User: The target is a helix-turn-helix domain-containing protein from Micromonosporaceae.

Target sequence: MTTTTTEPPRLVRVEEAARLLNVGRSLAYELVRTGRLRSLKLGNRRLIPREAIEEMIAALTDEQGSH

Starting nanobody, numbered sequentially along the chain: DVQLVESGGGLVQPGGSLRLSCAASGDISRFILLGWYRQAPGKQRELVATIDSTGSTNYADSVKGRFTISRDNAKNTVYLQMNSLRPEDTAVYYCNAFRIISADYAEDYWGQGTLVTVSS

Co-folded model of the target and the binder:
Amino acid sequence: MTTTTTEPPRLVRVEEAARLLNVGRSLAYELVRTGRLRSLKLGNRRLIPREAIEEMIAALTDEQGSH
Amino acid sequence: DVQLVESGGGLVQPGGSLRLSCAASGDISRFILLGWYRQAPGKQRELVATIDSTGSTNYADSVKGRFTISRDNAKNTVYLQMNSLRPEDTAVYYCNAFRIISADYAEDYWGQGTLVTVSS
Repeated sequence: MTTTTTEPPRLVRVEEAARLLNVGRSLAYELVRTGRLRSLKLGNRRLIPREAIEEMIAALTDEQGSH
Repeated sequence: DVQLVESGGGLVQPGGSLRLSCAASGDISRFILLGWYRQAPGKQRELVATIDSTGSTNYADSVKGRFTISRDNAKNTVYLQMNSLRPEDTAVYYCNAFRIISADYAEDYWGQGTLVTVSS
């Protein structure tokens, strides 16, 4: 039986994306506005797929040359 | 600091193909995103395609299946292969290189653009 923890949401708000990427709120909104962090609208909400966040984290890790 | 120079634009008939190139003056492997944007007269600049440092790509819905972005790190060059061109693809195409410097600061670099005209 699982606890209160479930699979993380597949779509997150921009503020949560900022926390997950460890970037400031303004930079996160800029990433979304310019299409650099892909997003979608569901009703009136702007949401970011977790896959997009994971891709950006991987890209940041690779940019710094980590193996 | 990097300079980006686009080439390969021109006049082409509907259904034709063009390959755009973006030559960089420095090492492109240090940017988390490389991409192509376009701006048609009287419209806002829009994303066309991106390729990240891991090789993952993303495309605007309007170009999926027709355009392919690629990169050659050894040549410091980014490419956009454009097939099945349509009149609505007419625009100035801009190359962009993007990196995040800190939690609050990012840098981007833009080329001067190359004109693609799709007309019979």

Reply: Every structure and outcome here is a model's prediction, not an experimental measurement.

User: In which direction does the binder mutation I32T shift affinity?

Reply: Upward; predicted affinity rises, and this variant becomes the incumbent, the design that further mutations build on. In CDR1, Ile32 rests against the target's Met56, Ala59 and Leu60. Thr32 keeps only Leu60 of these, but hydrogen-bonds to target Glu63 through both backbone and side chain. Binder Arg99 also gains a salt bridge to Glu63, while binder Thr54 and Ile100 reach target Asp62 and Leu31, respectively. The new contacts appear to outweigh the lost packing.

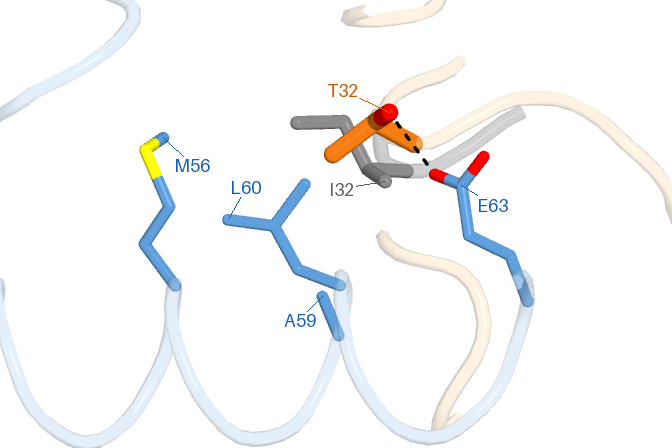
I32T is shown with target Met56, Ala59, Leu60 and Glu63, the old side chain in gray, the new in orange and the target's residues in blue. Each close-up shows one of several predicted models, with close polar atoms joined by dashes; only those that persist from model to model count as bonds in the text.

User: Is F98R likely to harm binding?

Reply: Yes, the predicted harm is severe. Phe98 in CDR3 lies against the target's Leu31 and Arg36, and with arginine there the binder has no reliable placement. Trading an aromatic ring for a positive charge beside Arg36 probably costs packing and adds repulsion.

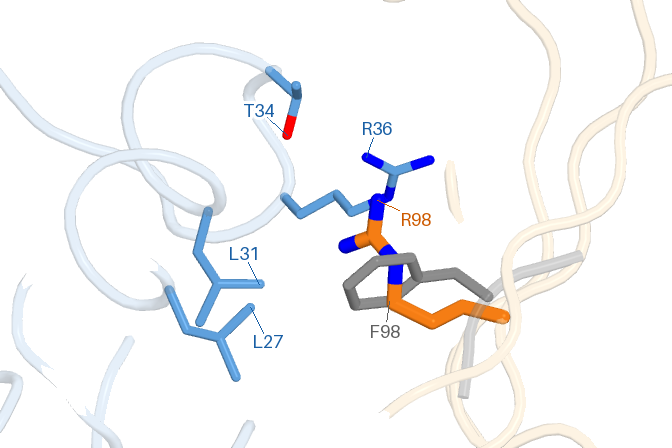
F98R is overlaid on the incumbent's pose, with target Leu27, Leu31, Thr34 and Arg36.

User: If the D104H/Y105T variant were made, would it lose grip?

Reply: No, its predicted grip stays about the same, and the incumbent stands. In CDR3, Asp104 grazes target Gly24 and Tyr105 grazes target Leu27. The replacements stay just as peripheral, although His104 also brushes Leu27, so there seems little to gain or lose.

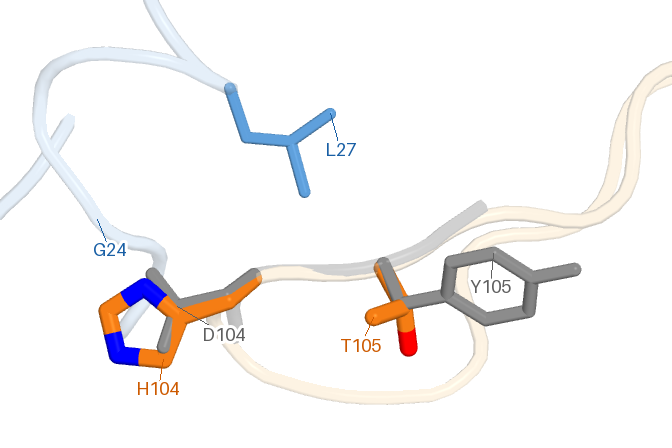
D104H/Y105T is shown beside target Gly24 and Leu27.

User: Would F98E/I100M tighten or loosen the grip?

Reply: Loosen it greatly, the model predicts. The binder's Phe98 and Ile100 together cover target Leu31, Arg36 and Leu60, and the variant finds no dependable binding position. Glutamate might in principle pair with Arg36, but it is a poor partner for leucine. Losing the ring is the likely cause, though a contribution from Met100 cannot be excluded.

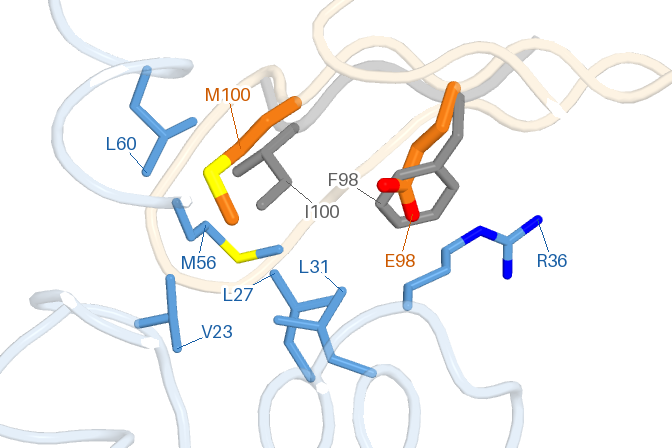
F98E/I100M is overlaid on the incumbent's pose, near target Leu31, Arg36, Met56 and Leu60.

User: Which way does S53G move affinity?

Reply: Neither way; predicted affinity is about unchanged, and the mutation is not kept. Ser53 in CDR2 hydrogen-bonds to the backbone of target Ala59, whereas glycine merely skims target Asp62. That serine bond apparently contributes little.

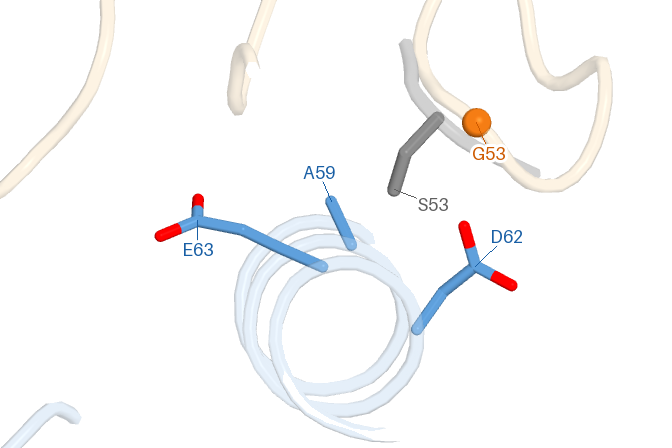
S53G is shown with target Ala59, Asp62 and Glu63.

User: Is S102T likely to be harmful?

Reply: No, it is predicted to be neutral, so the incumbent stays. Serine and threonine at this CDR3 position both sit at the fringe of target Leu27, and the added methyl group finds nothing new.

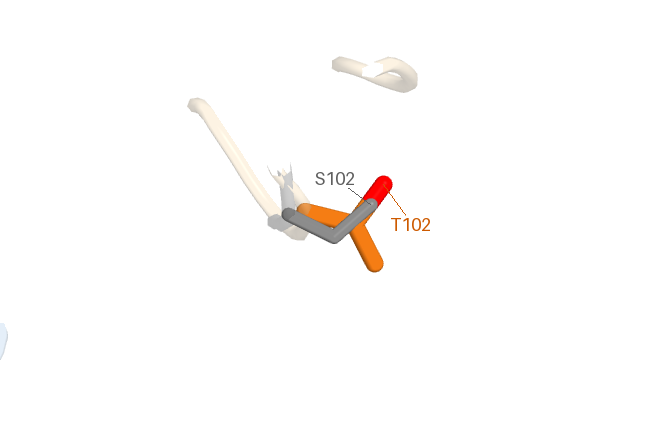
S102T is shown with no target residue close enough to draw.

User: Would the D52F/D104H variant lose grip?

Reply: No, its predicted grip tightens, and both mutations join I32T in the incumbent. In CDR2, Asp52 contacts only target Ala59, while Phe52 spreads across Glu55, Met56 and Ala59. The binder's Leu33, Thr54 and Ser56 also gain contacts with target Met56, Ala59 and Glu55, respectively. A ring plausibly suits this helix face better than a negative charge near Glu55. His104 remains marginal beside target Gly24 and Leu27, but this variant alone cannot divide the credit.

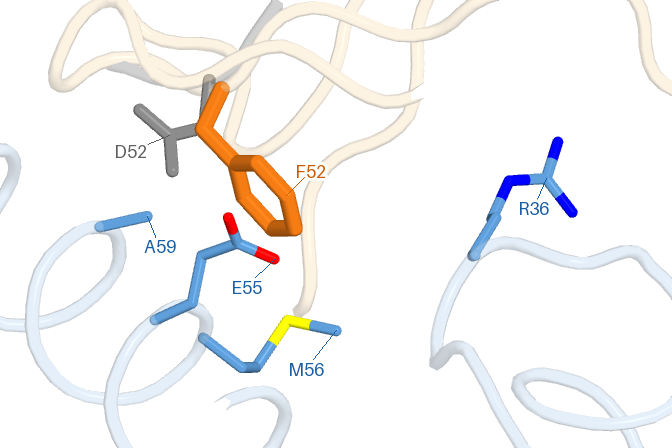
D52F is shown with target Arg36, Glu55, Met56 and Ala59.

User: Would S53Y/T54G tighten or loosen the hold?

Reply: Loosen it sharply, by prediction. Tyr53 gives up serine's bond to the target's Ala59 backbone, instead lying against Ala59, Asp62 and Glu63 and hydrogen-bonding to Ser66. Gly54 loses nearly all of threonine's packing against target Ala58, Ala59 and Asp62. That loss, or a floppier CDR2, may outweigh tyrosine's new contacts, but neither mutation is isolated.

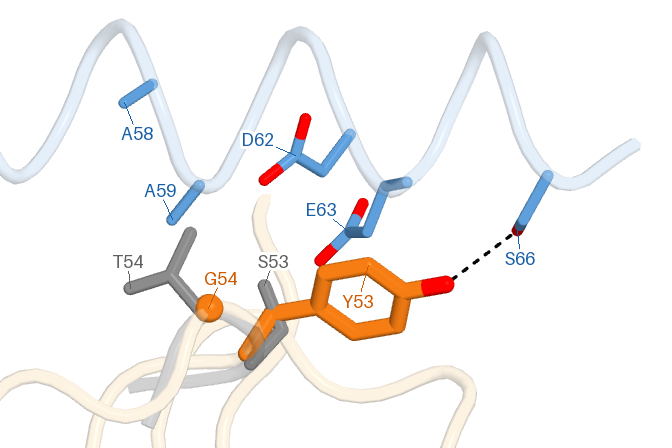
S53Y/T54G is shown with target Ala58, Ala59, Asp62, Glu63 and Ser66.

User: Predict the direction in which F52H shifts affinity.

Reply: Downward; computed affinity drops. His52 meets the same target residues as phenylalanine, Glu55, Met56 and Ala59, but binder Ser56 loses target Glu55 and binder Ile100 loses target Leu31. The smaller, more polar ring probably packs less effectively against methionine and alanine.

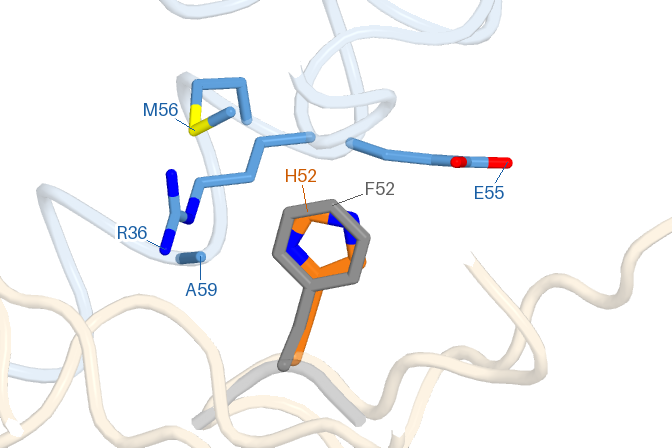
F52H is shown with target Arg36, Glu55, Met56 and Ala59.

User: Is I100S/Y105E likely to hurt binding?

Reply: Yes, it is predicted to be harmful. Binder Ile100 nestles against target Leu31 and Leu60, whereas serine hardly reaches Leu27 and Leu60. Glu105, like the tyrosine, only grazes Leu27. Binder Thr32 picks up target Ala59 without rescuing the variant. Lost hydrophobic packing at position 100 is the likelier explanation, though the mutations come together.

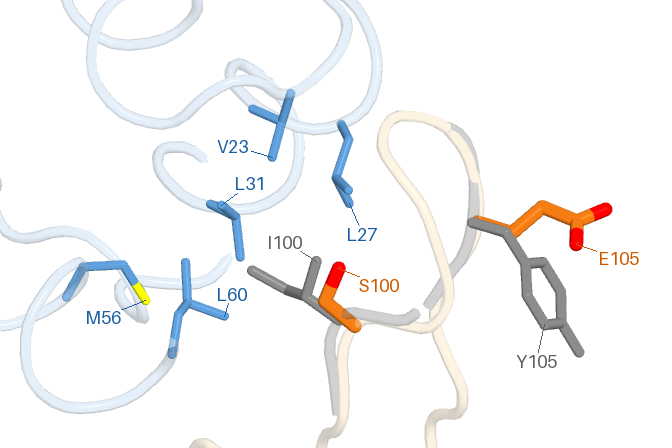
I100S/Y105E is shown with target Val23, Leu27, Leu31, Met56 and Leu60.

User: If F52D were made, would the binder lose grip?

Reply: Yes, its modelled grip loosens greatly. Aspartate keeps target Ala59 but gives up Glu55 and Met56, and the supporting contacts gained by binder Leu33, Thr54 and Ser56 disappear. Because His104 stays in place, this reversal isolates Phe52 and points to it as the source of the earlier gain.

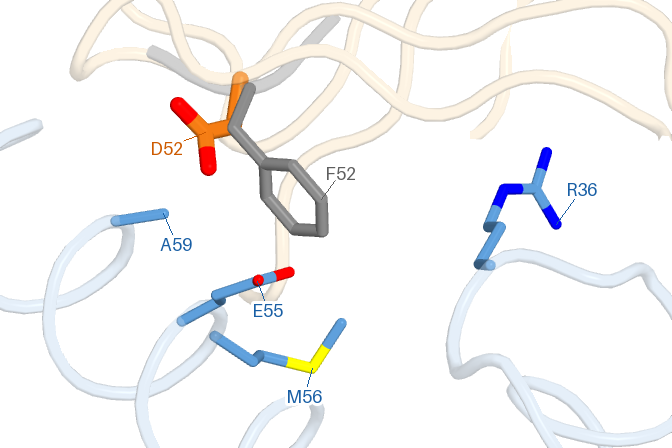
F52D is shown with target Arg36, Glu55, Met56 and Ala59.

User: Would L33Q/F52L tighten or loosen the grip?

Reply: Loosen it, according to the prediction. In CDR1, Gln33 stays against target Arg36 and adds a hydrogen bond to its backbone, while binder Leu52 retains target Glu55 and Ala59. Both positions, however, lose target Met56. Uncovering that hydrophobic side chain may cost more than the bond returns, with each mutation's share unknown.

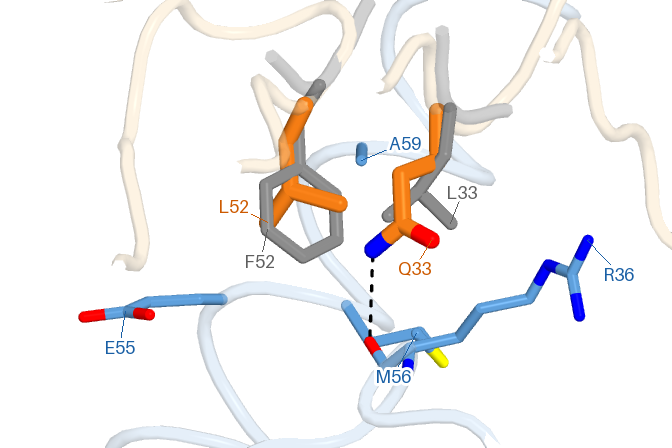
L33Q/F52L is shown with target Arg36, Glu55, Met56 and Ala59.

User: In which direction does A106L move affinity?

Reply: Downward; affinity is expected to fall. Ala106 in CDR3 scarcely reaches target Leu27, and leucine makes proper contact with it, which looks favorable. Elsewhere, binder Leu33 loses target Met56. The added bulk may shift the binder, but the contacts do not clearly explain the drop.

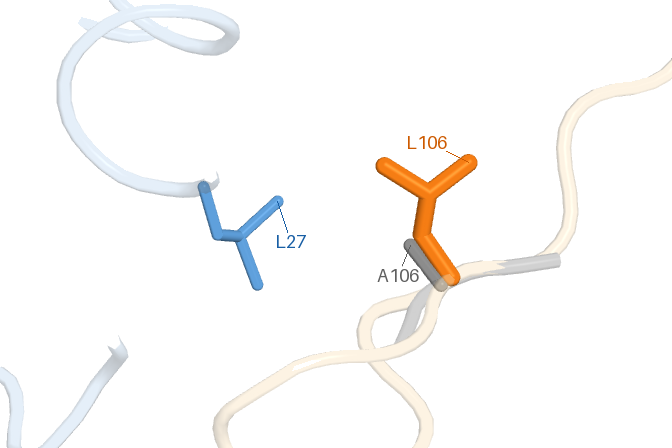
A106L is shown beside target Leu27.

User: Is D108S likely to be harmful to binding?

Reply: No, the prediction is neutral, and the incumbent keeps Asp108. This CDR3 aspartate forms a salt bridge with target Arg36, which serine only just reaches. The bridge seems dispensable, perhaps because pairing charges barely repays the cost of taking them out of water.

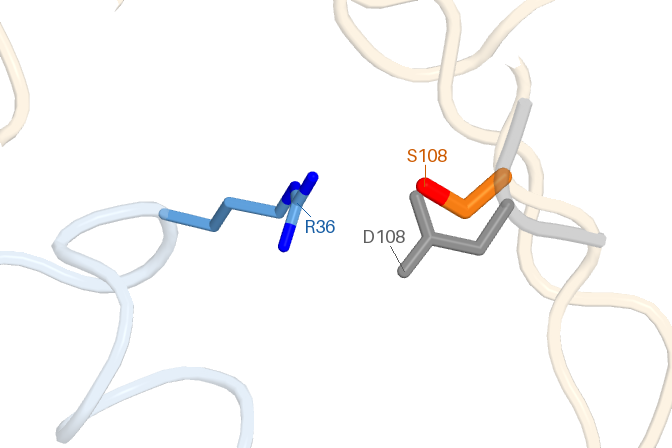
D108S is shown beside target Arg36.

User: Would the F52I variant lose its grip?

Reply: Yes, its predicted grip loosens. Ile52 holds target Glu55 and Ala59 but misses Met56. Binder Asn58 gains a hydrogen bond to the target's Gly35 backbone, while framework Leu47 loses Gly35 and binder Ser53 loses its bond to Ala59. Hydrophobicity alone appears insufficient at position 52, where the ring's reach and flat shape probably matter.

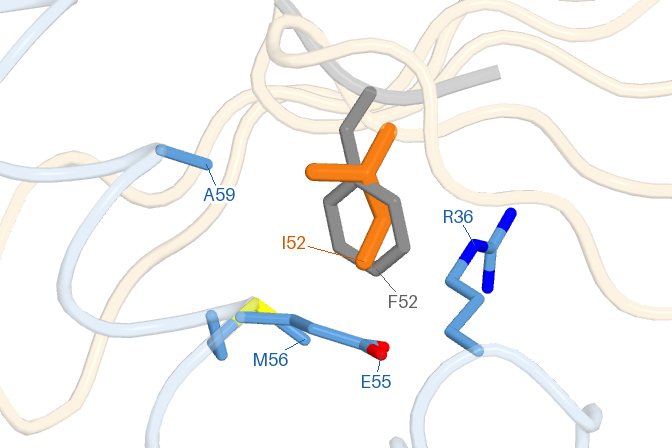
F52I is shown with target Arg36, Glu55, Met56 and Ala59.

User: Would F98S tighten or loosen the hold?

Reply: Loosen it drastically, the model predicts, leaving no trustworthy bound arrangement. Serine is too small to replace the ring against target Leu31 and Arg36. Since positive, negative and neutral replacements all fare badly, the shared problem is probably the missing phenylalanine packing.

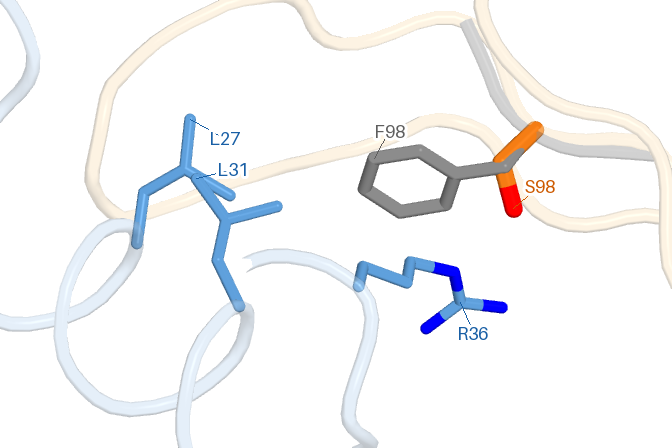
F98S is overlaid on the incumbent's pose, with target Leu27, Leu31 and Arg36.

User: Predict how F52Y/T54I shifts affinity.

Reply: Downward; predicted affinity drops. Tyr52 keeps the ring's contacts and adds a hydrogen bond to the target's Arg36 backbone, and Ile54 meets target Ala58, Ala59 and Asp62 as threonine does. Binder Leu33, though, loses target Met56. Accommodating the hydroxyl may disturb that packing, but the isoleucine could also be responsible.

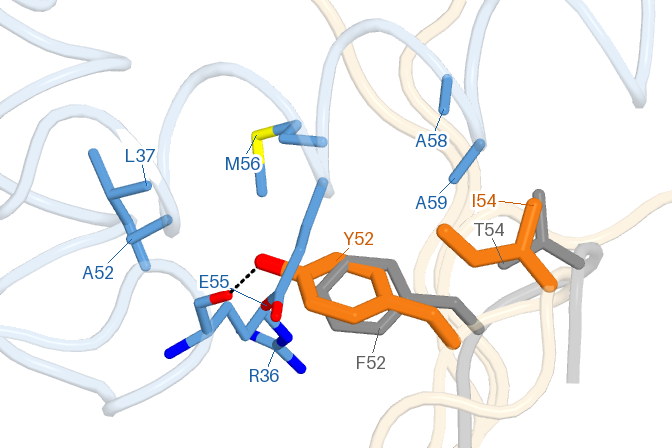
F52Y/T54I is shown with target residues including Arg36, Glu55, Met56, Ala58 and Ala59.

User: Is S53R likely to harm binding?

Reply: No, it is predicted to be beneficial, and the variant becomes the incumbent. Where Ser53 bonds only to the backbone of target Ala59, Arg53 hydrogen-bonds to the backbones of Ala59, Leu60 and Asp62 and also leans on Ala59. A target helix ends here, and the free carbonyl oxygens typical of such an end plausibly suit a long, positively charged donor.

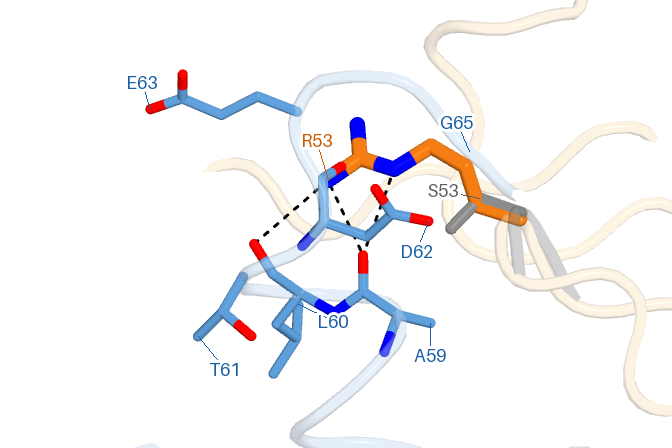
S53R is shown with target Ala59, Leu60, Thr61, Asp62, Glu63 and Gly65.

User: Which design is best overall, and what does this target want from a binder?

Reply: The best carries I32T/D52F/S53R/D104H. It is predicted to bind far better than the starting nanobody, with a confidently modelled interface.

Its sequence: DVQLVESGGGLVQPGGSLRLSCAASGDISRFTLLGWYRQAPGKQRELVATIFRTGSTNYADSVKGRFTISRDNAKNTVYLQMNSLRPEDTAVYYCNAFRIISAHYAEDYWGQGTLVTVSS

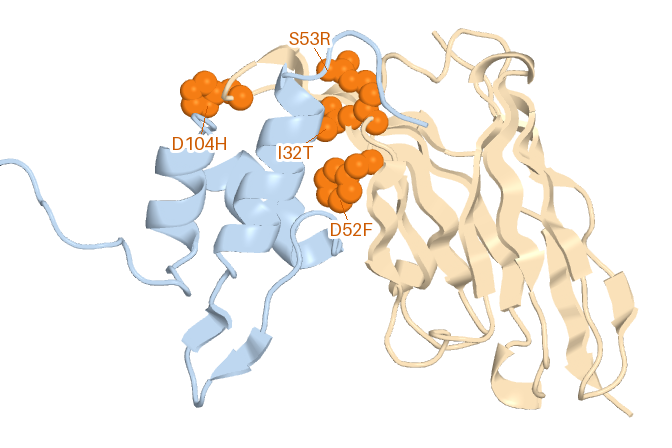
The whole final complex is shown with the target in pale blue, the binder in pale orange and the side chains that differ from the start as orange spheres.

The predictions favor phenylalanine at binder position 98, against target Leu31 and Arg36, and at position 52, across target Glu55, Met56 and Ala59. Around these rings, the binder's hydrophobic Leu33 and Ile100 and its Thr54 appear worth keeping, though their evidence comes from paired mutations.

Near the end of the target helix, the predictions favor polar binder residues: arginine at 53 to engage the backbone, and threonine at 32, although its bonds to target Glu63 are absent from the final model. Binder Tyr37, Asn96 and Ala103 hydrogen-bond to target Thr34, Arg36 and Gly24, respectively, but their importance is untested. Binder positions 102, 104, 105 and 108 tolerate at least some change.

The predictions argue against charged or small polar residues at 98, acidic, polar or aliphatic replacements at 52, and leucine at 106. They also disfavor gaining a contact at the expense of the packing that the binder's Leu33 and Phe52 make with target Met56.